# Design review: a minibinder against the cadmium efflux system accessory protein

The target is the cadmium efflux system accessory protein from Bacillota; the sequence may be one domain of it.

Target sequence: MSSEKVTRLSNDTCDTFSYDEEKVSRIRAKIDQVSGVEMIFKALSDATRLKIAYALTLEKELCVCDVANIIGATTATASHHLRLLRNMGLARYRKEGKMVFYSLEDDHVRQLVSIAMIHEKEGIRHGR

Starting binder, an 83-residue minibinder: SSERERAREARIRELERKIRGYEEEAERYRARLAELRARLEAAGGGEEADELRDQIRRTKMKVAFIIAILMLLNSMLARARAQ

Here is the predicted structure of the unmutated complex.
Amino acid sequence: MSSEKVTRLSNDTCDTFSYDEEKVSRIRAKIDQVSGVEMIFKALSDATRLKIAYALTLEKELCVCDVANIIGATTATASHHLRLLRNMGLARYRKEGKMVFYSLEDDHVRQLVSIAMIHEKEGIRHGR
Amino acid sequence: SSERERAREARIRELERKIRGYEEEAERYRARLAELRARLEAAGGGEEADELRDQIRRTKMKVAFIIAILMLLNSMLARARAQ
Repeated sequence: MSSEKVTRLSNDTCDTFSYDEEKVSRIRAKIDQVSGVEMIFKALSDATRLKIAYALTLEKELCVCDVANIIGATTATASHHLRLLRNMGLARYRKEGKMVFYSLEDDHVRQLVSIAMIHEKEGIRHGR
Repeated sequence: SSERERAREARIRELERKIRGYEEEAERYRARLAELRARLEAAGGGEEADELRDQIRRTKMKVAFIIAILMLLNSMLARARAQ
């Protein structure tokens, strides 16, 4: 097969398949460490769900009705998002009579949300 | 100018300290996972095995959260060093 016909890639890719084997080997050995993290980002990628998660960082627990009022939505909408957070492992609930109270599954959820907010705030240019 | 440089260096040290702390915490949970997996292998099944599997799942999630945090902190550190 002629090397002239192997590939001609666009300006934003390589013209040949040459790579730094040592660097690639080092990184490949570490890449599986991120397994499972995609689920966390999927759970928090919805704006309403992120607001709910943030609200849960501010209190130990919140009932479904409080969450609905905080985000300005119906109890059905709040319940839907809270169930998604629970099913994805970010929240837990308890029942007390007719009330359902949600809280974050683990303190690392609170830490992640807090740091993400700092990261975004520091990336925004301030007009001081 | 000298005040800004000291503030930048202090922020870099703070970020490095936080990163090291989370890396150490993740290492502890990985050691815990190894312990839980050994107990699961020795378990005969049933309710004990199911509980161990749930503990493993929850501990893996803690590591995942810490890794996500480290991704953000390392991004912040890189930004601070570039300023």

Every structure and effect described here is computed, not measured: a plausible prediction that no experiment has checked.

## Glu25Ala

This variant replaces Glu25, on the binder's helix 1, with alanine, and the modelled interaction gets weaker. In the starting design, Glu25 hydrogen-bonds to the target's His108 and rests against it. Ala25 has no steady contact with the target. Elsewhere, the binder's Arg30 now touches the target's Gln33 and Phe65 reaches Leu112, but these gains do not make up the difference. The likely reason is that alanine is too short and has no polar group to offer the histidine. The starting design remains the running best.

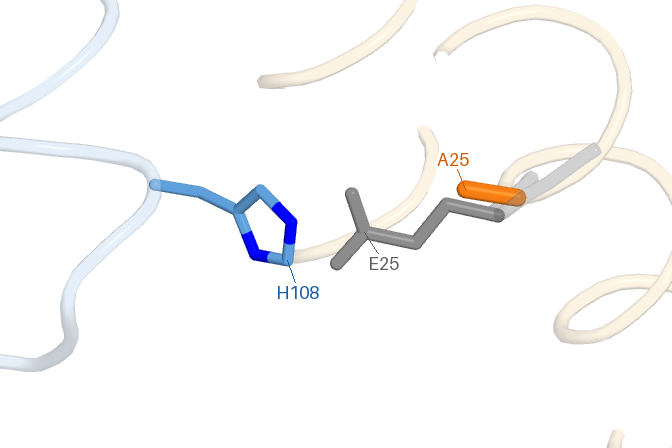
Glu25Ala beside the target's His108, with the old side chain in gray, the new one in orange and the target residue in blue. Only one of the repeated predictions is pictured each time, with dashes for its possible hydrogen bonds; the text counts only contacts that most of the models share.

## Ile66Asn with Ile69Thr

Two helix 2 substitutions are made together, and computed binding goes down by a large margin. In the running best, Ile66 lies against the target's His108, while Ile69 covers Gln111, Leu112 and Ile115. With both changed, the model no longer settles on a reliable placement, so the new contacts cannot be read. Both replacements are more polar than isoleucine, which probably suits the greasy side chains of Leu112 and Ile115 poorly. The pair does not show which substitution costs more. Neither is kept.

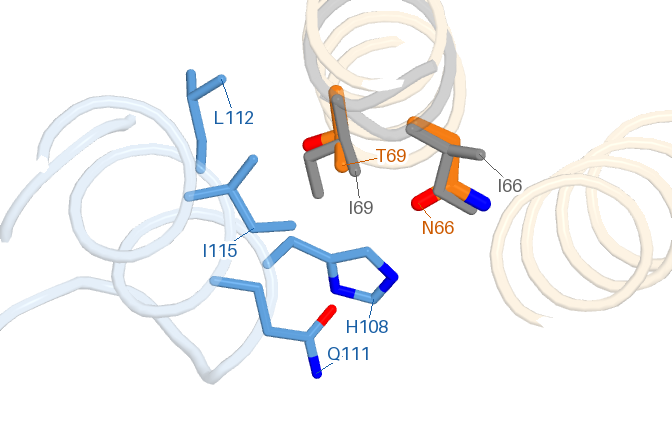
Ile66Asn and Ile69Thr near the target's His108, Gln111, Leu112 and Ile115.

## Leu72Arg

Here Leu72, on helix 2, becomes arginine. The substitution is predicted to be very harmful. Leu72 normally sits against Ile115, Ala116 and His119 of the target. The variant gives no dependable bound arrangement, so there is no trustworthy new contact to describe. As this is a single change, the loss belongs to position 72 itself: a long, charged side chain is probably a bad match for a patch that includes Ile115 and Ala116. Leucine stays.

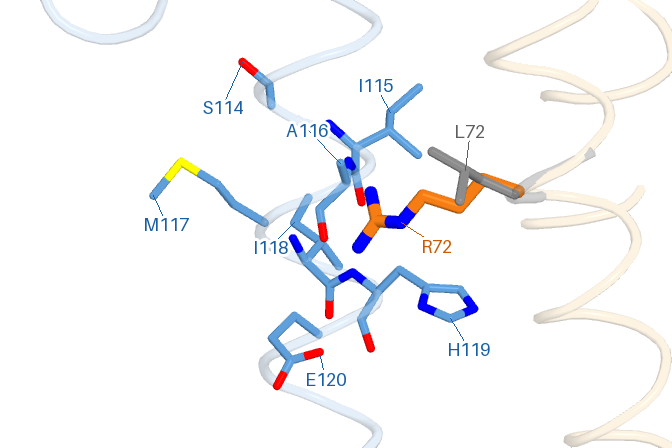
Leu72Arg laid onto the earlier design's pose, around the target's Ile115, Ala116 and His119.

## Arg58Lys with Ile69Arg

This variant joins a mild helix 2 substitution, Arg58Lys, to a drastic one, Ile69Arg. The modelled interaction gets much weaker. Arg58 has only a marginal contact with the target's Glu105, and lysine would keep its positive charge. Ile69, by contrast, covers Gln111, Leu112 and Ile115. Once again the model commits to no clear pose. Putting a charge against Leu112 and Ile115 is the more likely source of trouble, though the pair cannot prove it. The running best is unchanged.

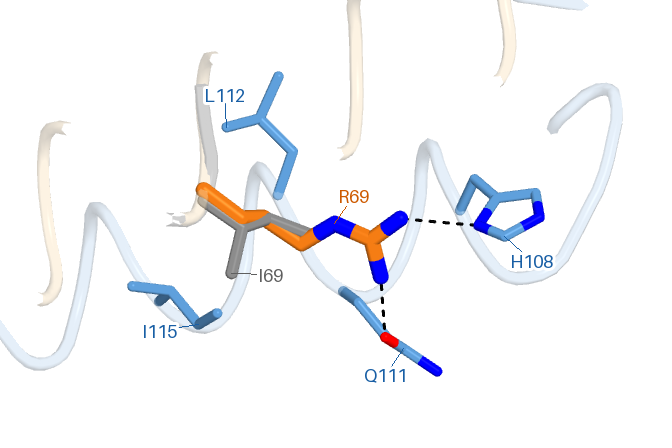
Ile69Arg near the target's His108, Gln111, Leu112 and Ile115.

## Ile69Leu

Position 69 now receives leucine, alone. Computed binding falls sharply even so. Isoleucine and leucine have the same number of atoms and are similarly greasy, yet the contacts with Gln111, Leu112 and Ile115 can no longer be placed with confidence. Polarity therefore cannot be the whole story at this position. The side chain's branching may matter too, but the contacts do not explain so large a drop. Ile69 is retained.

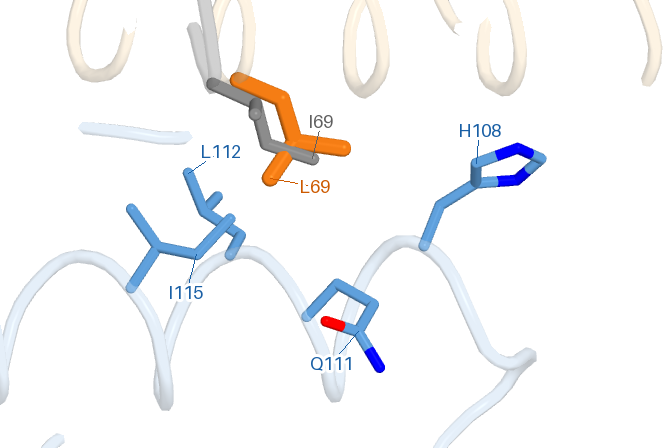
Ile69Leu near the target's His108, Gln111, Leu112 and Ile115.

## Ile66Val with Ala68Gln

Two more helix 2 residues change, Ile66 to valine and Ala68 to glutamine, and together they are predicted to be very harmful. Ile66 touches His108 of the target; Ala68 nestles against Phe41 and Leu112. In the variant, neither new side chain has a reliable position. Valine is only slightly smaller than isoleucine, whereas glutamine brings both bulk and polarity to a greasy spot, so the latter is the likelier problem. That remains a suspicion, since the two were not separated. Both are dropped.

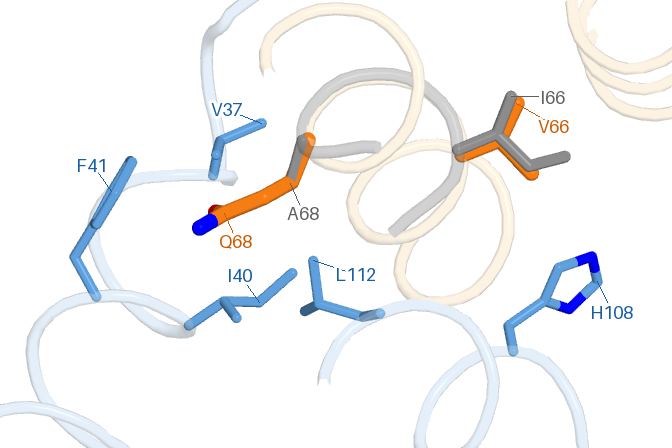
Ile66Val and Ala68Gln near the target's Val37, Ile40, Phe41, His108 and Leu112.

## Met61Tyr with Ala68Glu

This variant puts tyrosine at position 61 and glutamate at position 68, both on helix 2. The modelled interaction is far weaker for it. Met61 makes only light contact with the target's Ile40, Met88 and Gly89, while Ala68 rests on Phe41 and Leu112. No confident arrangement emerges for either replacement. A larger, negatively charged side chain facing Phe41 and Leu112 would plausibly be costly, but Tyr61 may contribute as well. The running best still stands.

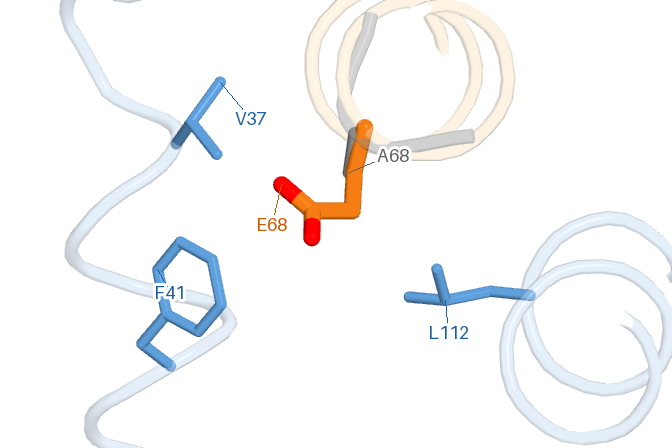
Ala68Glu near the target's Val37, Phe41 and Leu112.

## Ala68Lys with Ile69Lys

Neighbouring residues 68 and 69 both become lysine, and computed binding drops steeply. The original alanine meets Phe41 and Leu112; the original isoleucine meets Gln111, Leu112 and Ile115. After the change, the model offers no firm bound pose. Two positive charges now replace two nonpolar side chains beside a largely greasy surface, which is a reasonable explanation for the loss, though the share of each lysine is unknown. Neither is carried forward.

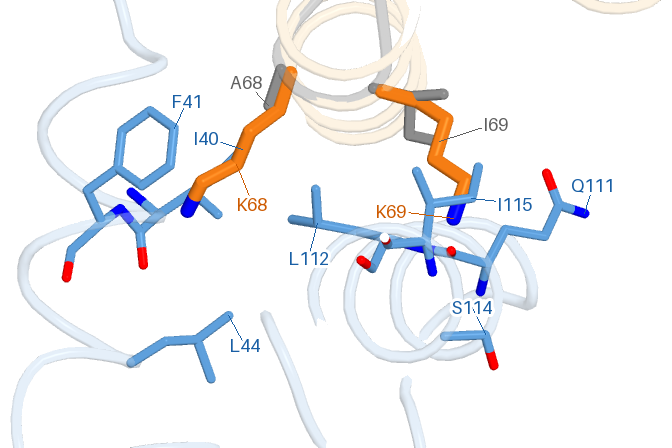
Ala68Lys and Ile69Lys laid onto the earlier design's pose, near the target's Phe41, Gln111, Leu112 and Ile115.

## Arg11Tyr

On helix 1, Arg11 becomes tyrosine, a substitution predicted to be harmless: the result is about level with the running best. Arg11 forms a salt bridge with the target's Glu122, and Tyr11 replaces it with a hydrogen bond to the same residue. The binder's Tyr22 shifts its packing from Ile115 to Gln111, and Arg79 gains a contact with Glu122. Tyrosine's polar hydroxyl probably lets it keep the partner without a charge. With no gain to justify a change, Arg11 stays.

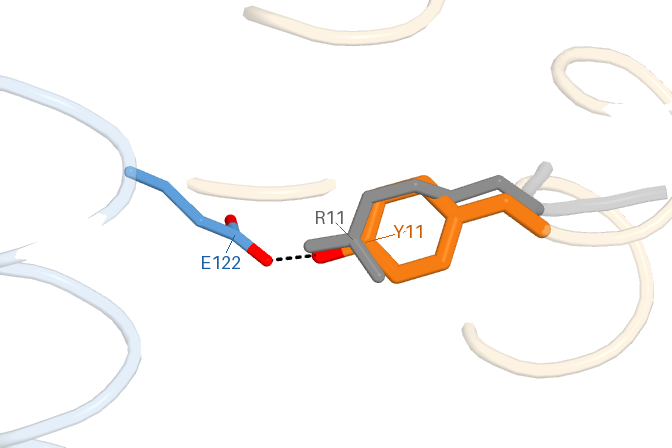
Arg11Tyr beside the target's Glu122.

## Arg11Phe with Ile66Glu

This variant combines phenylalanine at position 11 with glutamate at position 66. The modelled interaction gets weaker, though it does not collapse. Phe11 lies against Glu122 but loses the salt bridge. Glu66 keeps its contact with His108 and adds a hydrogen bond to it. Meanwhile Glu25 loses its own hydrogen bond to that histidine, Ala68 leaves Phe41 and Met71 leaves Val34. Met61 gains Ile40, Lys62 gains His108 and Tyr22 gains Gln111. Two glutamates may be competing for one histidine, but the effects of positions 11 and 66 are not separated. The running best holds.

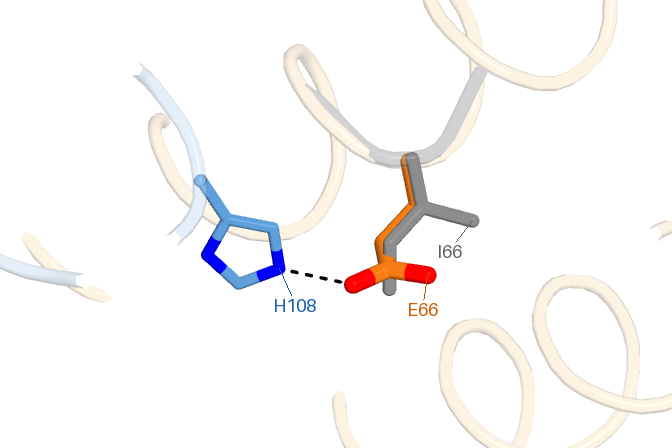
Ile66Glu beside the target's His108.

## Ala64Leu with Ser75Asp

Both substitutions lie on helix 2, and the pair is predicted to be helpful. Ala64 touches only Val37 of the target; Leu64 reaches Gly36 as well. Ser75 already hydrogen-bonds to His119, and Asp75 keeps that bond while also packing on the histidine. Arg79 gives up its hydrogen bonds to His119, including one to the backbone. The larger nonpolar side chain at 64 probably covers more of the surface near Val37, but credit cannot be divided between the two. Both are carried forward in a new running best.

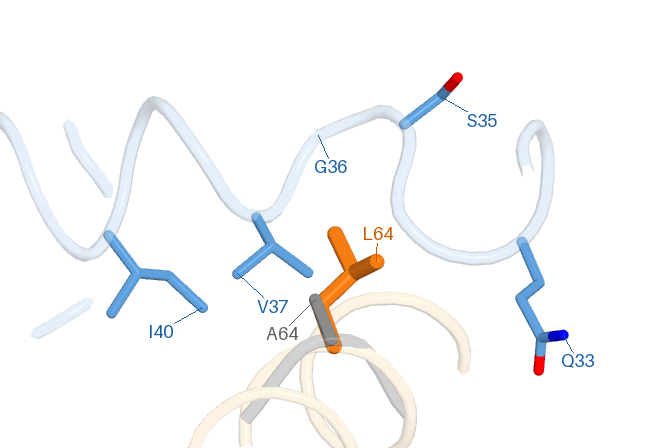
Ala64Leu near the target's Gln33, Ser35, Gly36, Val37 and Ile40.

## Ala80Lys

Added to that design, lysine at position 80, late in helix 2, makes computed binding go up. Ala80 has no steady contact with the target, and Lys80 manages only a faint one with His126. A longer side chain can reach further, but so slight a contact does not really explain the gain. Lys80 joins the running best, with its reason left open.

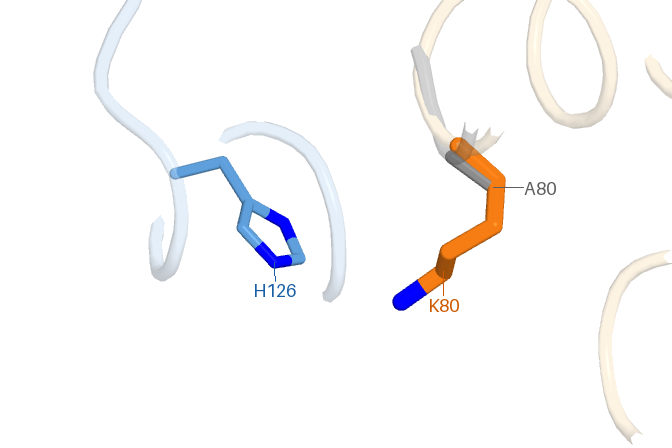
Ala80Lys near the target's His126.

## Lys62Arg with Phe65Leu

Two helix 2 positions change, and the modelled interaction gets stronger again. Lys62 has a salt bridge with the target's Asp106 and touches His108. Arg62 keeps the salt bridge and packs on Asp106, but leaves His108. Phe65 covers Ile40, Leu90, His108 and Val109; Leu65 keeps all of these except Leu90. Arginine's broader charged group may suit Asp106 well, while leucine remains nonpolar, as this patch seems to require. Which substitution helps more is unknown. Both become part of the running best.

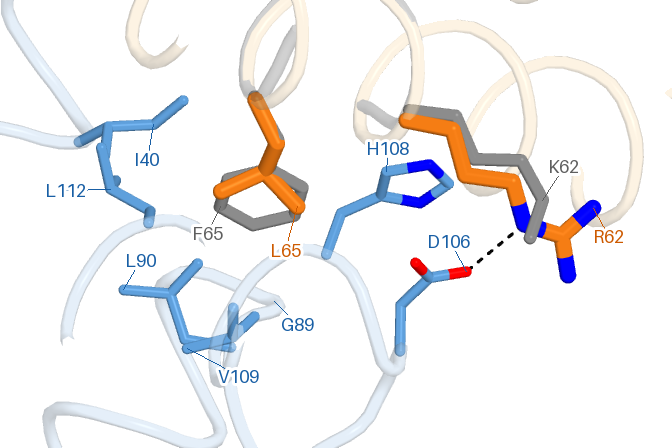
Lys62Arg and Phe65Leu near the target's Ile40, Leu90, Asp106, His108 and Val109.

## Met76Gln

Met76, on helix 2, becomes glutamine, and this single substitution is predicted to be very harmful. Methionine packs on both Ile118 and His119 of the target. Glutamine retains His119 but loses Ile118. The two side chains are similar in length, so the likely difference is polarity: glutamine is a poorer partner for isoleucine. Met76 is kept.

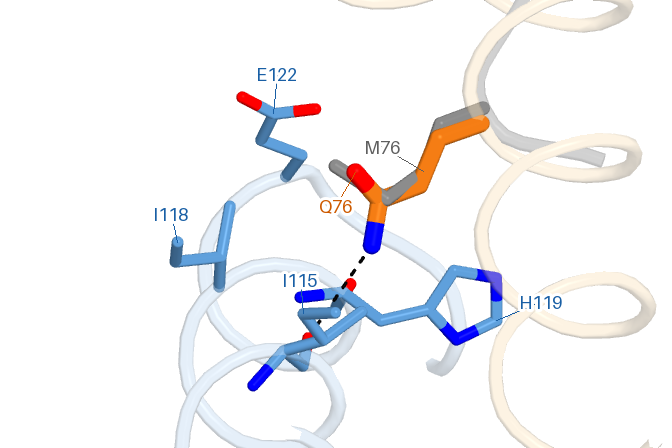
Met76Gln near the target's Ile115, Ile118, His119 and Glu122.

## Glu25Met with Arg62Glu

One substitution on each helix is made here, and computed binding goes down heavily. Met25 still packs on His108 but loses Glu25's hydrogen bond. Arg62 had a salt bridge with Asp106; Glu62 instead places a negative charge close to that negative residue, while hydrogen-bonding to His108. Repulsion between like charges probably accounts for part of the loss, and Met25 may add to it. The running best keeps Glu25 and Arg62.

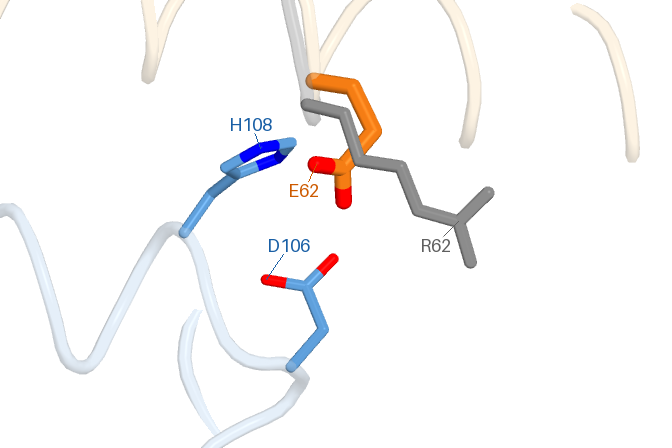
Arg62Glu near the target's Asp106 and His108.

## Arg11Tyr with Leu64Tyr

Tyrosine returns at position 11, this time with a second tyrosine at 64. The modelled interaction gets weaker. Tyr11 hydrogen-bonds to Glu122 and packs on it, in place of the salt bridge. Tyr64 keeps Gly36 and Val37 and adds Ile40. Arg58 gains a salt bridge with Glu105, and Leu65 picks up Leu90, but Met61 loses Ile40 and Ala68 loses Phe41. Tyr64's bulk may be crowding these neighbours. Arg11Tyr was harmless alone in the starting design, which shifts suspicion towards position 64 without settling it. Neither tyrosine is retained.

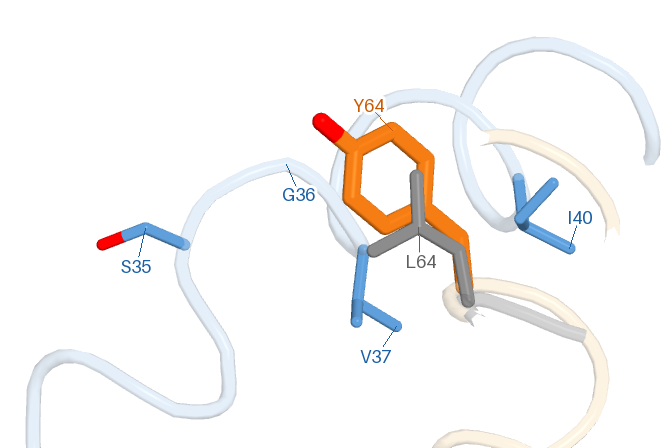
Leu64Tyr near the target's Ser35, Gly36, Val37 and Ile40.

## Met76Arg

Position 76 now takes arginine, and the modelled interaction again weakens greatly. Arg76 packs on His119 and forms a salt bridge with Glu122, but Met76's contact with Ile118 disappears. Ile69 gains His108, while Tyr22 loses Ile115. As with glutamine, a polar side chain gives up the isoleucine, and here even a new salt bridge does not compensate. Methionine remains.

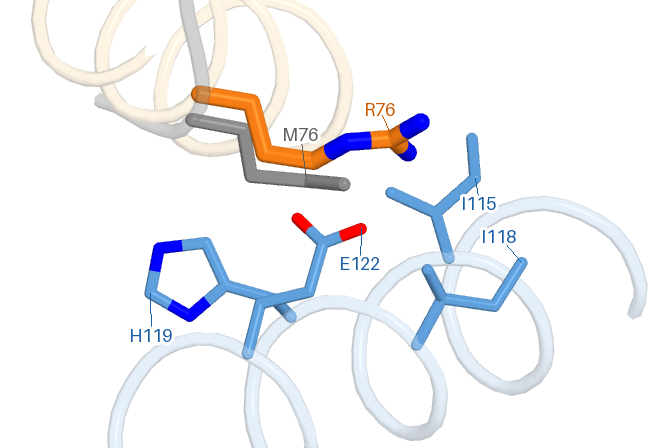
Met76Arg near the target's Ile115, Ile118, His119 and Glu122.

## The resulting design

The overall best is the running best with Lys62Arg, Ala64Leu, Phe65Leu, Ser75Asp and Ala80Lys. Its predicted binding is far stronger than the starting design's, and its modelled interface is confident.

Final binder sequence: SSERERAREARIRELERKIRGYEEEAERYRARLAELRARLEAAGGGEEADELRDQIRRTKMRVLLIIAILMLLNDMLARKRAQ

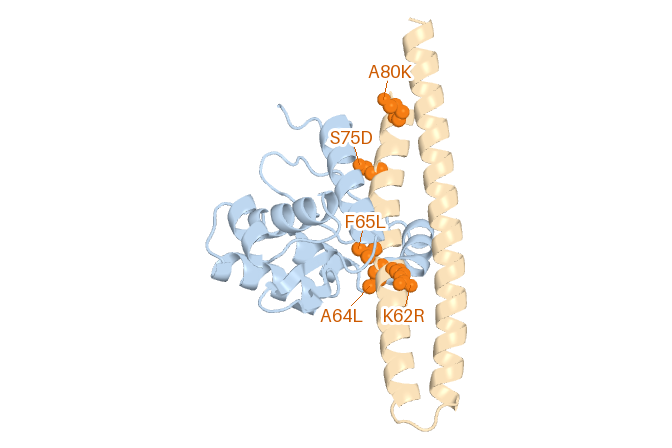
The whole final complex, with the target in pale blue, the binder in pale orange and the side chains that differ from the start as orange spheres.

## What this target wants from a binder

The predictions favor a helix 2 with a continuous nonpolar face. Ile69, Leu72 and Met76 are its best-supported positions, because single substitutions at each are strongly harmful in the model. They cover a surface formed by Leu112, Ile115, Ala116, Ile118 and His119 of the target. Position 72 should avoid arginine, and position 76 should avoid arginine and glutamine. Position 69 is stricter still: even leucine fails there, so isoleucine is the safe choice.

Ala68, against Phe41 and Leu112, appears to need a small, nonpolar side chain. Glutamine, glutamate and lysine all accompany large losses, though always alongside another substitution. Ile66 is also best left alone, with the same caution. At positions 64 and 65, leucine appears in the best design, facing Gly36 and Val37 in one case and Ile40, His108 and Val109 in the other. Tyrosine at 64 looks less promising, but it was tried only with a change at 11.

Around this face, polar side chains work best when matched to particular partners. Glu25 should keep its hydrogen bond to His108, since alanine there is predicted to be harmful. A positive charge at 62 suits Asp106, and a negative one is best avoided. Position 11 is more tolerant: arginine or tyrosine can serve Glu122. Asp75 pairs with His119 in the best design, although its separate value is unknown. Lys80 is predicted to help, for reasons the contacts leave unclear.

The broader lesson is to protect the nonpolar core first, then tune charges at its edge. In these predictions, a new salt bridge or hydrogen bond does not reliably repay the loss of a well-placed greasy side chain.